# An antibody Fv against a Pyrobaculum HTH domain protein

The surface covered by this antibody Fv combined a short strand, neighbouring loops and helical faces, mostly hydrophobic but with an exposed glutamate. It belonged to the HVO-0163 N-terminal HTH domain-containing protein from Pyrobaculum, possibly to just one domain of it.

Target: MTGASILHYLRTCPGPHFRELVRELSLPVGTAQYWVTKLLQTREIYVVDLAQRPRYFPSGLDEVTAAAIYVVREARLRPSVVRQLATYVSREALRRAVAYPCVQRDLVDVFMELFWQL

Starting Fv: VH: EVKLLESGPGLVAPSESLSITCTISGFSLTNFSVSWIRQPPGKGLEWLGVIFSNGKKLFNSLFKSRLSITRDNSKSQVFLEMDSLQTDDTAMYYCAKLALFRIINYWGQGTSVTVSS VL: EIVMTQSPKFMSTSIGDRVNITCKATQNIKGPVTWYQQKPGQSPQALIFLASQRFTGVPARFTGSGSGTDFTLTINNVKSEDLADYFCLQNFNGLMTFGSGTKLEIK

Backbone model:
Amino acid sequence: MTGASILHYLRTCPGPHFRELVRELSLPVGTAQYWVTKLLQTREIYVVDLAQRPRYFPSGLDEVTAAAIYVVREARLRPSVVRQLATYVSREALRRAVAYPCVQRDLVDVFMELFWQL
Amino acid sequence: EVKLLESGPGLVAPSESLSITCTISGFSLTNFSVSWIRQPPGKGLEWLGVIFSNGKKLFNSLFKSRLSITRDNSKSQVFLEMDSLQTDDTAMYYCAKLALFRIINYWGQGTSVTVSS
Amino acid sequence: EIVMTQSPKFMSTSIGDRVNITCKATQNIKGPVTWYQQKPGQSPQALIFLASQRFTGVPARFTGSGSGTDFTLTINNVKSEDLADYFCLQNFNGLMTFGSGTKLEIK
């Protein structure tokens, strides 16, 4: 039940922080941690943590698209890291990333940052 | 707890082939890429090639003609094969995990390969 | 063809000192210089990515800087456990070139 709800959320809105999962699914923290740990152990999801900023992704999402999602979603929080990482995001990967509605909502911040730099 | 463990033959005769197995745990090969690197004794690091999470491969041009990289996702194993070994192929051989953006974040412990008659 | 040259090749320092290790590229590198530490008898360990960002668990006394062709790893307040070889790495489109390496010894 709860594990399937988390997995479904990640397939429709990939790359959230743990806090977003808790908030969006209205889960007790201990319950969310238990099921995230279980999903990681069964490899149904994976985590990317590049500086104590872990983001969660459903298995099967290719690494190029996941990287683009990471860049878009970090833009509002870590502009200096995002600026460096954005040199590795192709136009096609960005297009696939913004096909996810939650990623599209963050696009304004990324577009403004990229525009000011290039 | 990401781990990579290389297993190879230790000693190889000149002109023979090398096969090394990298067994991984703590991540899935369908999600992250694995790269091969070697280090000759007392020397620096040499990149050999990579197998990406989608199965596509890229090789160092200096080694491309005699390298093969394959994997078995169900066994969590990546394989390096190198043909026509000579004594200057003596090295410690590593496999390494790539994070997003093709950044190496974890290395295996390495396996020593000596090419000698 | 990008060649990564490190300086110095060898350095002997005292506990508490500040150490700078440089890595120079033959061409302008657009971003992802990574630094690794290799302690004696061990495999490399990740320190810094994107020239200046620490990997999780790396002490704050390790800092990275630089852009273009010139990059620096700085170790502040050197400790005995910092005895190691240090390597920079350029990763461009999956192609990788390692720096020549720097051996750090502690007096």

Numbering runs sequentially along each chain, without an antibody scheme. Binder residues are marked heavy or light.

At the start, heavy CDR-H1 rested against target Y46, and heavy S33 and S53 hydrogen-bonded to target E63. Heavy L100 and F101 lay across the hydrophobic patch, while the light chain reached target L50, Q52 and the stretch from V81 to Y88. Each mutant was compared with the baseline, the best design so far. Every structure and outcome here was computed, and none was confirmed by experiment.

## 1. Heavy F32→Y

Heavy F32, in CDR-H1, leaned on target Y46. Under this swap, predicted affinity went down sharply, and no reliable bound arrangement emerged. Tyrosine adds only a hydroxyl, so the site may have had little tolerance for extra length or polarity.

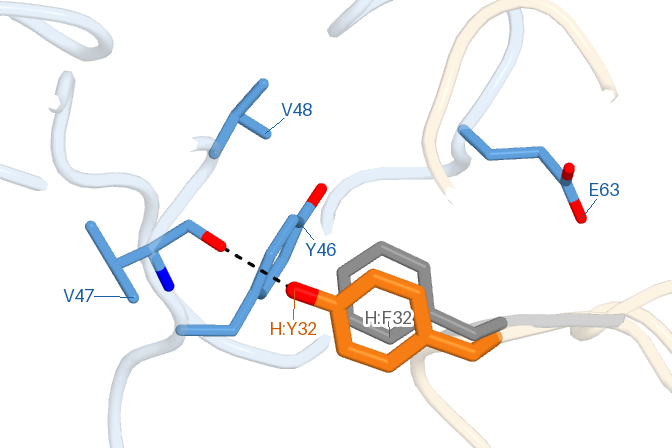
Heavy F32→Y beside target Y46, V47, V48 and E63, with the old side chain gray, the new one orange and the target's residues blue. Dashes in these pictures mark polar contacts in a single prediction; a bond that most other predictions lack is treated as absent in the text.

## 2. Light N91→D

Light N91, in CDR-L3, had no consistent contact with the target. Once aspartate was in the sequence, predicted affinity was higher, and this became the baseline. The aspartate made no lasting contact either, though light F49 gained target A51. The benefit was probably indirect.

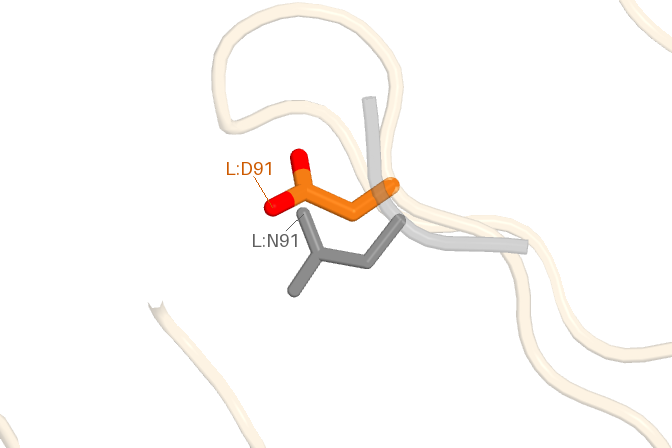
Light N91→D, with no target residue near enough to draw.

## 3. Heavy A99→I

Heavy A99, in CDR-H3, only grazed target L50 and E63. Applied to this binder, isoleucine was predicted to be detrimental. It reached target V48, D49 and L50, and heavy F101 gained E63 and V64. But heavy L100 lost V48 and E63, and heavy N31 lost a hydrogen bond to target S59. The added bulk apparently displaced its neighbours.

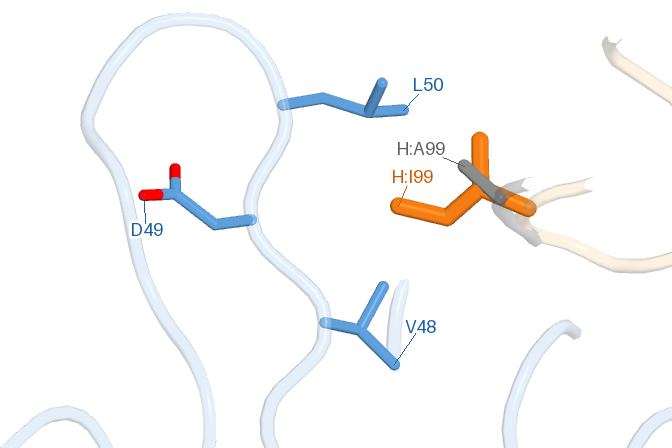
Heavy A99→I with target V48, D49 and L50.

## 4. Heavy F27→E, F32→Y and L100→E

Heavy F27 brushed target R43, heavy F32 lay against Y46 and V48, and heavy L100 met V48, E63, A66 and A67. With these swaps in place, the modelled target was engaged far worse than by the baseline. The complex was too uncertain to interpret. The tyrosine had already hurt alone, and glutamate probably suited a hydrophobic site beside target E63 poorly.

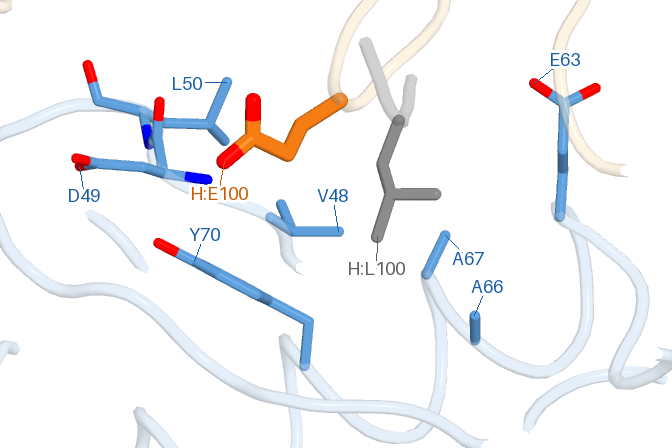
Heavy L100→E, laid onto the earlier pose, near target V48, L50, E63, A67 and Y70.

## 5. Heavy S28→A and F32→E, light P32→A

Heavy S28 touched target R43, heavy F32 covered Y46 and V48, and light P32 met Y88. Let's talk about the result: the trio badly hurt predicted binding, leaving no trustworthy pose. Replacing an aromatic ring with a charge was a plausible cause, though the alanines could have contributed.

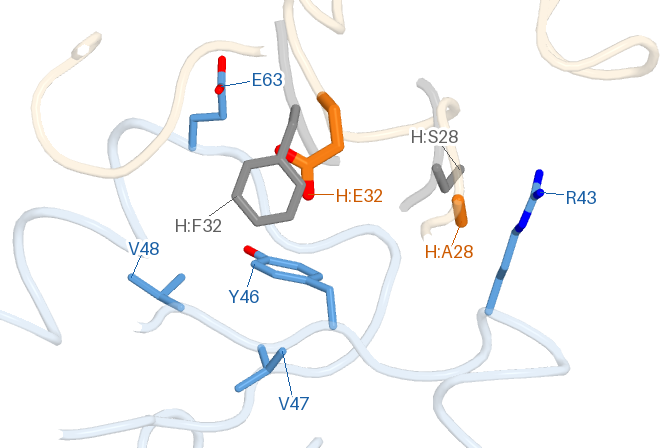
Heavy F32→E and S28→A, laid onto the earlier pose, near target R43, Y46 and V48.

## 6. Heavy F27→W and N31→I, light K30→F

Heavy N31 touched target Y46 and hydrogen-bonded to S59, while heavy F27 and light K30 skimmed R43 and T87 respectively. Under these swaps, predicted affinity went down. Both new aromatics stayed peripheral. The isoleucine touched Y46 and S59 without the hydrogen bond, a loss that may explain the decline.

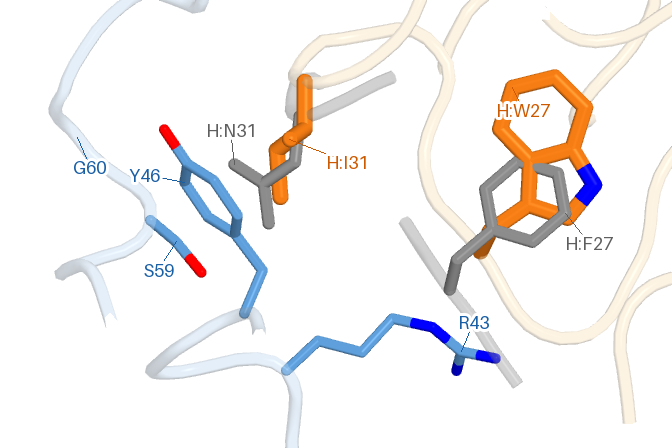
Heavy N31→I and F27→W with target R43, Y46 and S59.

## 7. Heavy L58→A and A99→I

Heavy L58, in CDR-H2, had no regular target partner, and heavy A99 grazed target L50 and E63. Once both swaps were in, expected affinity was lower. Isoleucine again reached target V48 through L50, and heavy F101 gained E63 and V64. However, F101 gave up Y70, and heavy L100 lost E63 and A66, again suggesting a crowded loop.

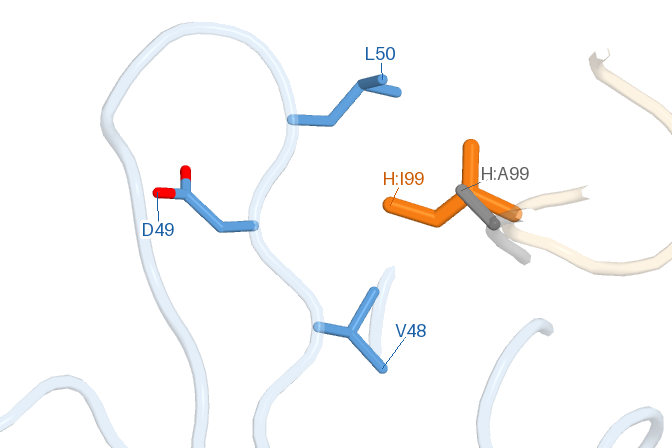
Heavy A99→I against target V48, D49 and L50.

## 8. Heavy S33→R

Heavy S33 hydrogen-bonded to target E63. Applied here, arginine was predicted to be highly detrimental, and the Fv could not be placed with confidence. Arginine can pair with glutamate, but it was probably too long for a gap that serine had spanned.

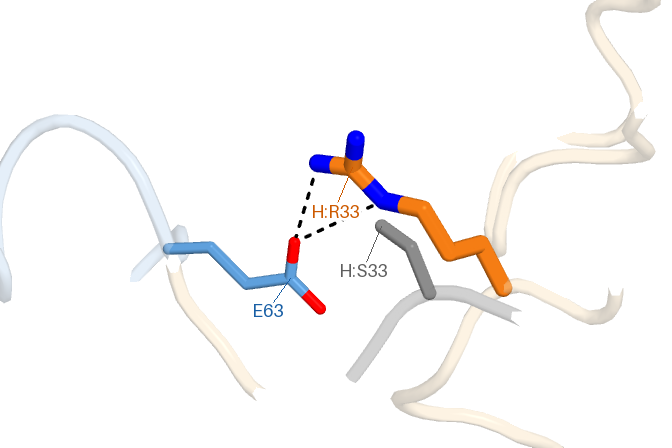
Heavy S33→R beside target E63.

## 9. Heavy N54→D, A99→I and F101→L

Heavy N54 had no stable contact, and heavy A99 grazed target L50 and E63. Heavy F101 spread over target L50, A67, Y70, V71, L85 and Y88. With these swaps in place, the target was predicted to be engaged far better, making this the baseline.

The aspartate stayed out of contact, but CDR-H3 rearranged. Heavy I99 met target V48 through L50, heavy L101 turned to E63 and V64, and heavy L100 traded V48 and E63 for L50. Heavy R102 hydrogen-bonded to the target T87 backbone, and heavy I103 reached Y88. The smaller leucine perhaps let the loop accommodate isoleucine, although no swap could be credited alone.

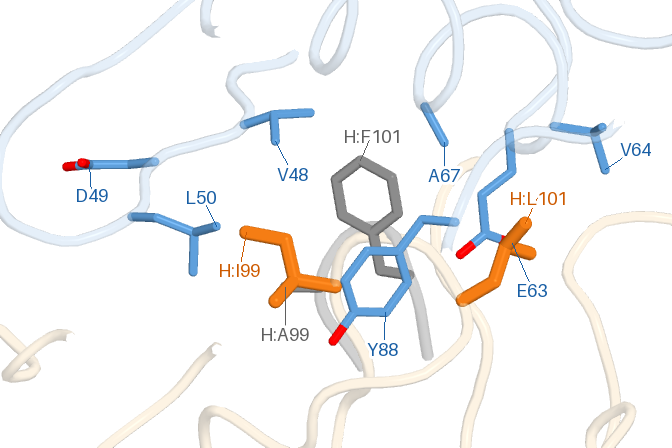
Heavy F101→L and A99→I with target V48, L50, E63, V64 and Y88.

## 10. Heavy S53→E and L100→A, light G31→F

Heavy S53 hydrogen-bonded to target E63, heavy L100 sat against L50, A67 and Y70, and light G31 skimmed T87. As for the outcome, these swaps severely hurt predicted binding, and no dependable complex formed. Charge repulsion at E63 and lost hydrophobic contact were both plausible reasons.

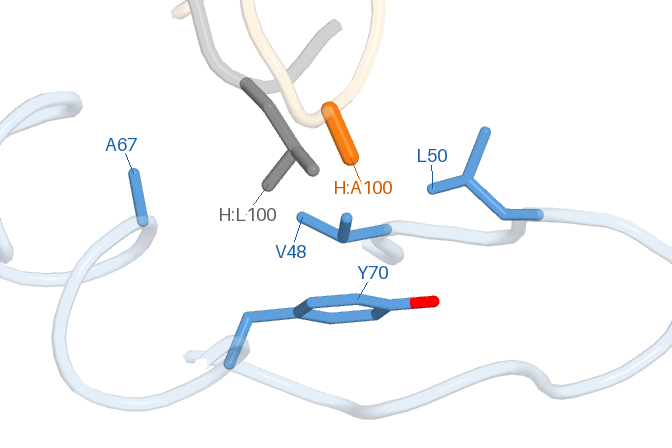
Heavy L100→A, laid onto the earlier pose, near target V48, L50, A67 and Y70.

## 11. Heavy I99→T and L101→F

Heavy I99 lay along target V48 through L50, and heavy L101 touched E63 and V64. Under this pair, predicted affinity fell steeply. Threonine merely brushed L50, phenylalanine returned to its old site, and heavy L100 slid back toward V48 and E63. Heavy S33 lost its backbone hydrogen bond to E63. The loop seemed to have reverted to its earlier, less favorable arrangement.

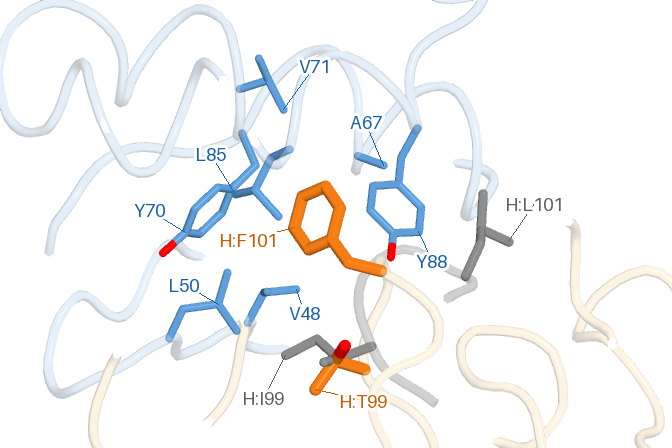
Heavy L101→F and I99→T with target L50, A67, Y70, V71, L85 and Y88.

## 12. Heavy N31→H and I99→V

Heavy N31 now touched only target Y46, while heavy I99 met V48 through L50. Once these swaps were in, predicted affinity was higher, and both were carried forward. Histidine contacted Y46 and S59 and hydrogen-bonded to the S59 backbone. Valine kept only L50, and light Q53 lost a hydrogen bond to target R78. The histidine's contacts may have outweighed those losses, though valine could also have helped.

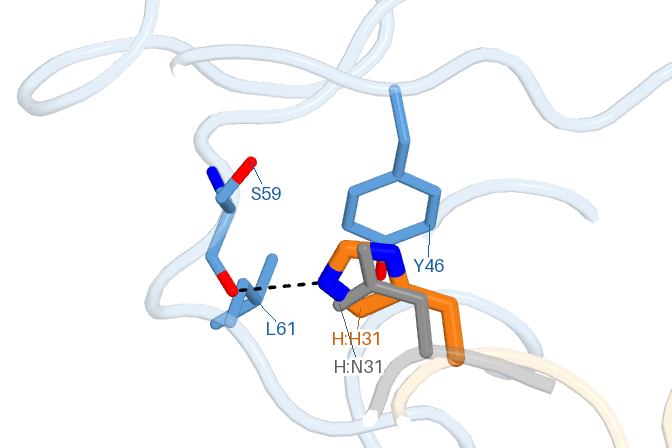
Heavy N31→H with target Y46, S59 and L61.

## 13. Heavy F32→Y, light K30→L

Heavy F32 covered target Y46 and V48, and light K30 skimmed T87. Applied to this baseline, the pair was predicted to be strongly detrimental. Tyrosine hydrogen-bonded to the target V47 backbone but lost V48, which heavy L100 picked up. The new leucine stayed peripheral. As in the first mutant, the hydroxyl was the likely problem.

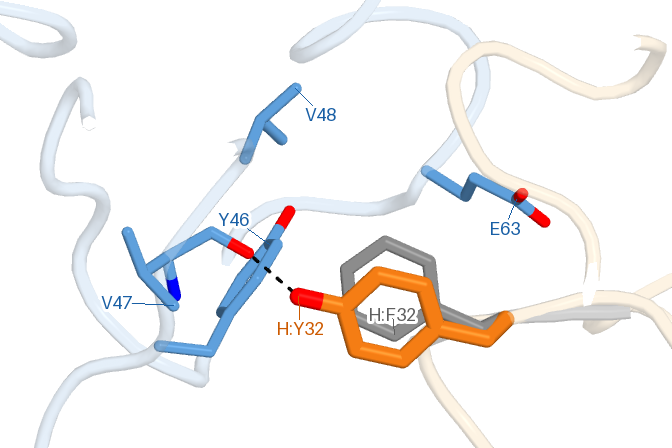
Heavy F32→Y with target Y46, V47, V48 and E63.

## 14. Heavy S33→T and R102→N

Heavy S33 hydrogen-bonded to target E63 through both side chain and backbone, and heavy R102 rested on Y88. With these swaps in place, the target was engaged far worse in the model, which found no convincing pose. Threonine's methyl may have crowded E63, or asparagine may have been too short to cover Y88.

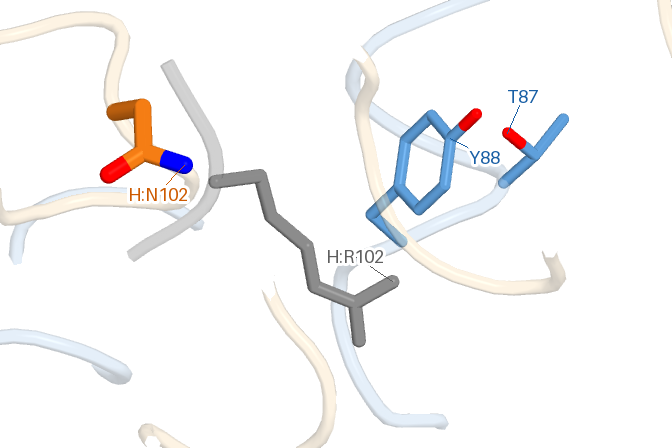
Heavy R102→N near target T87 and Y88.

## 15. Heavy L100→G

Heavy L100 nestled among target L50, A67, Y70 and Y88. Turning to the prediction, glycine hurt binding greatly and left the pose unresolved. Removing the side chain presumably emptied a hydrophobic pocket and loosened the loop.

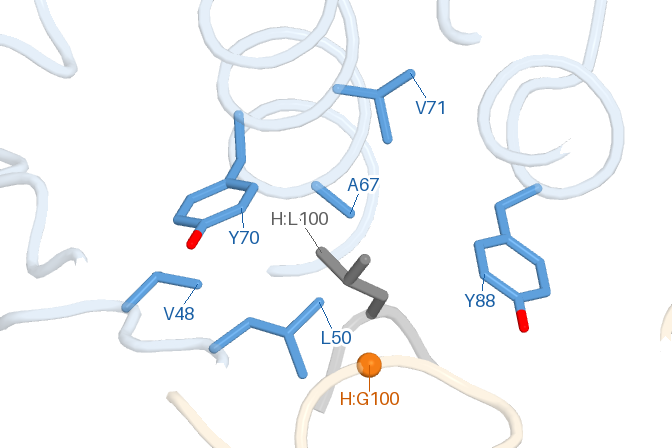
Heavy L100→G, laid onto the earlier pose, near target L50, A67, Y70 and Y88.

## 16. Heavy F32→K, light P32→S

Heavy F32 lay against target Y46 and V48, and light P32 against Y88. Under these swaps, predicted affinity dropped a long way. Lysine hydrogen-bonded to the target V47 backbone, while serine only grazed T87 and Y88. Light K30 gained T87 and light D91 hydrogen-bonded to Y88, but these additions apparently could not replace the lost ring contacts.

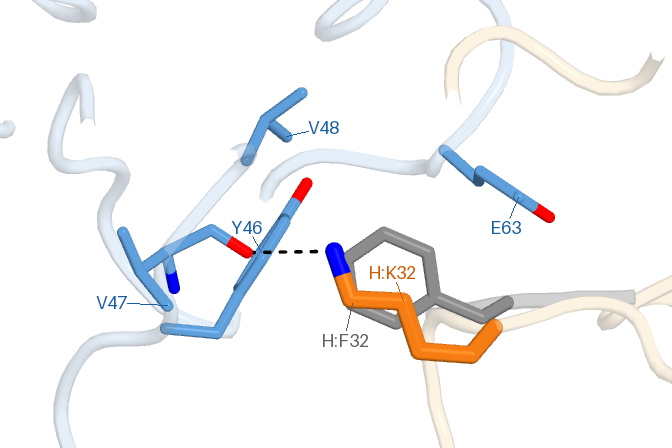
Heavy F32→K with target Y46, V47, V48 and E63.

## What the predictions favored

The best design was mutant 12, predicted to bind far better than the start, with a confidently modelled interface. It carried heavy N31→H, N54→D, A99→V and F101→L, plus light N91→D.

Final Fv: VH: EVKLLESGPGLVAPSESLSITCTISGFSLTHFSVSWIRQPPGKGLEWLGVIFSDGKKLFNSLFKSRLSITRDNSKSQVFLEMDSLQTDDTAMYYCAKLVLLRIINYWGQGTSVTVSS VL: EIVMTQSPKFMSTSIGDRVNITCKATQNIKGPVTWYQQKPGQSPQALIFLASQRFTGVPARFTGSGSGTDFTLTINNVKSEDLADYFCLQDFNGLMTFGSGTKLEIK

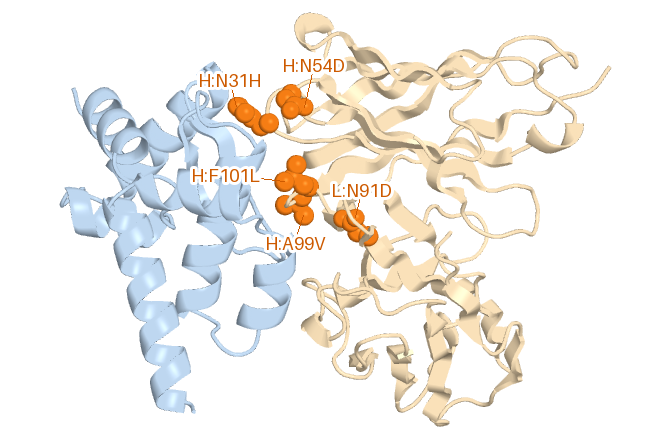
The final complex, with the target pale blue, the binder pale orange and the side chains that differ from the start as orange spheres.

Along the target's strand, the predictions favored phenylalanine at heavy 32 against Y46 and V48, with histidine at heavy 31 reaching S59. At target E63, they favored small hydrogen-bonding serines at heavy 33 and 53.

On the hydrophobic patch, they favored leucine at heavy 100, flanked by valine or isoleucine at 99 together with leucine at 101. Heavy R102, heavy I103 and light P32 covered target Y88, and light F49 and L50 extended the nonpolar contact. Aspartate at light 91 helped without a direct contact to explain it.

The changes to avoid were polar or charged replacements at heavy 32, bulk or negative charge facing target E63, a shortened or charged heavy 100, and isoleucine at heavy 99 while phenylalanine remained at 101. Several of these were seen only in combination, so they remain inferences.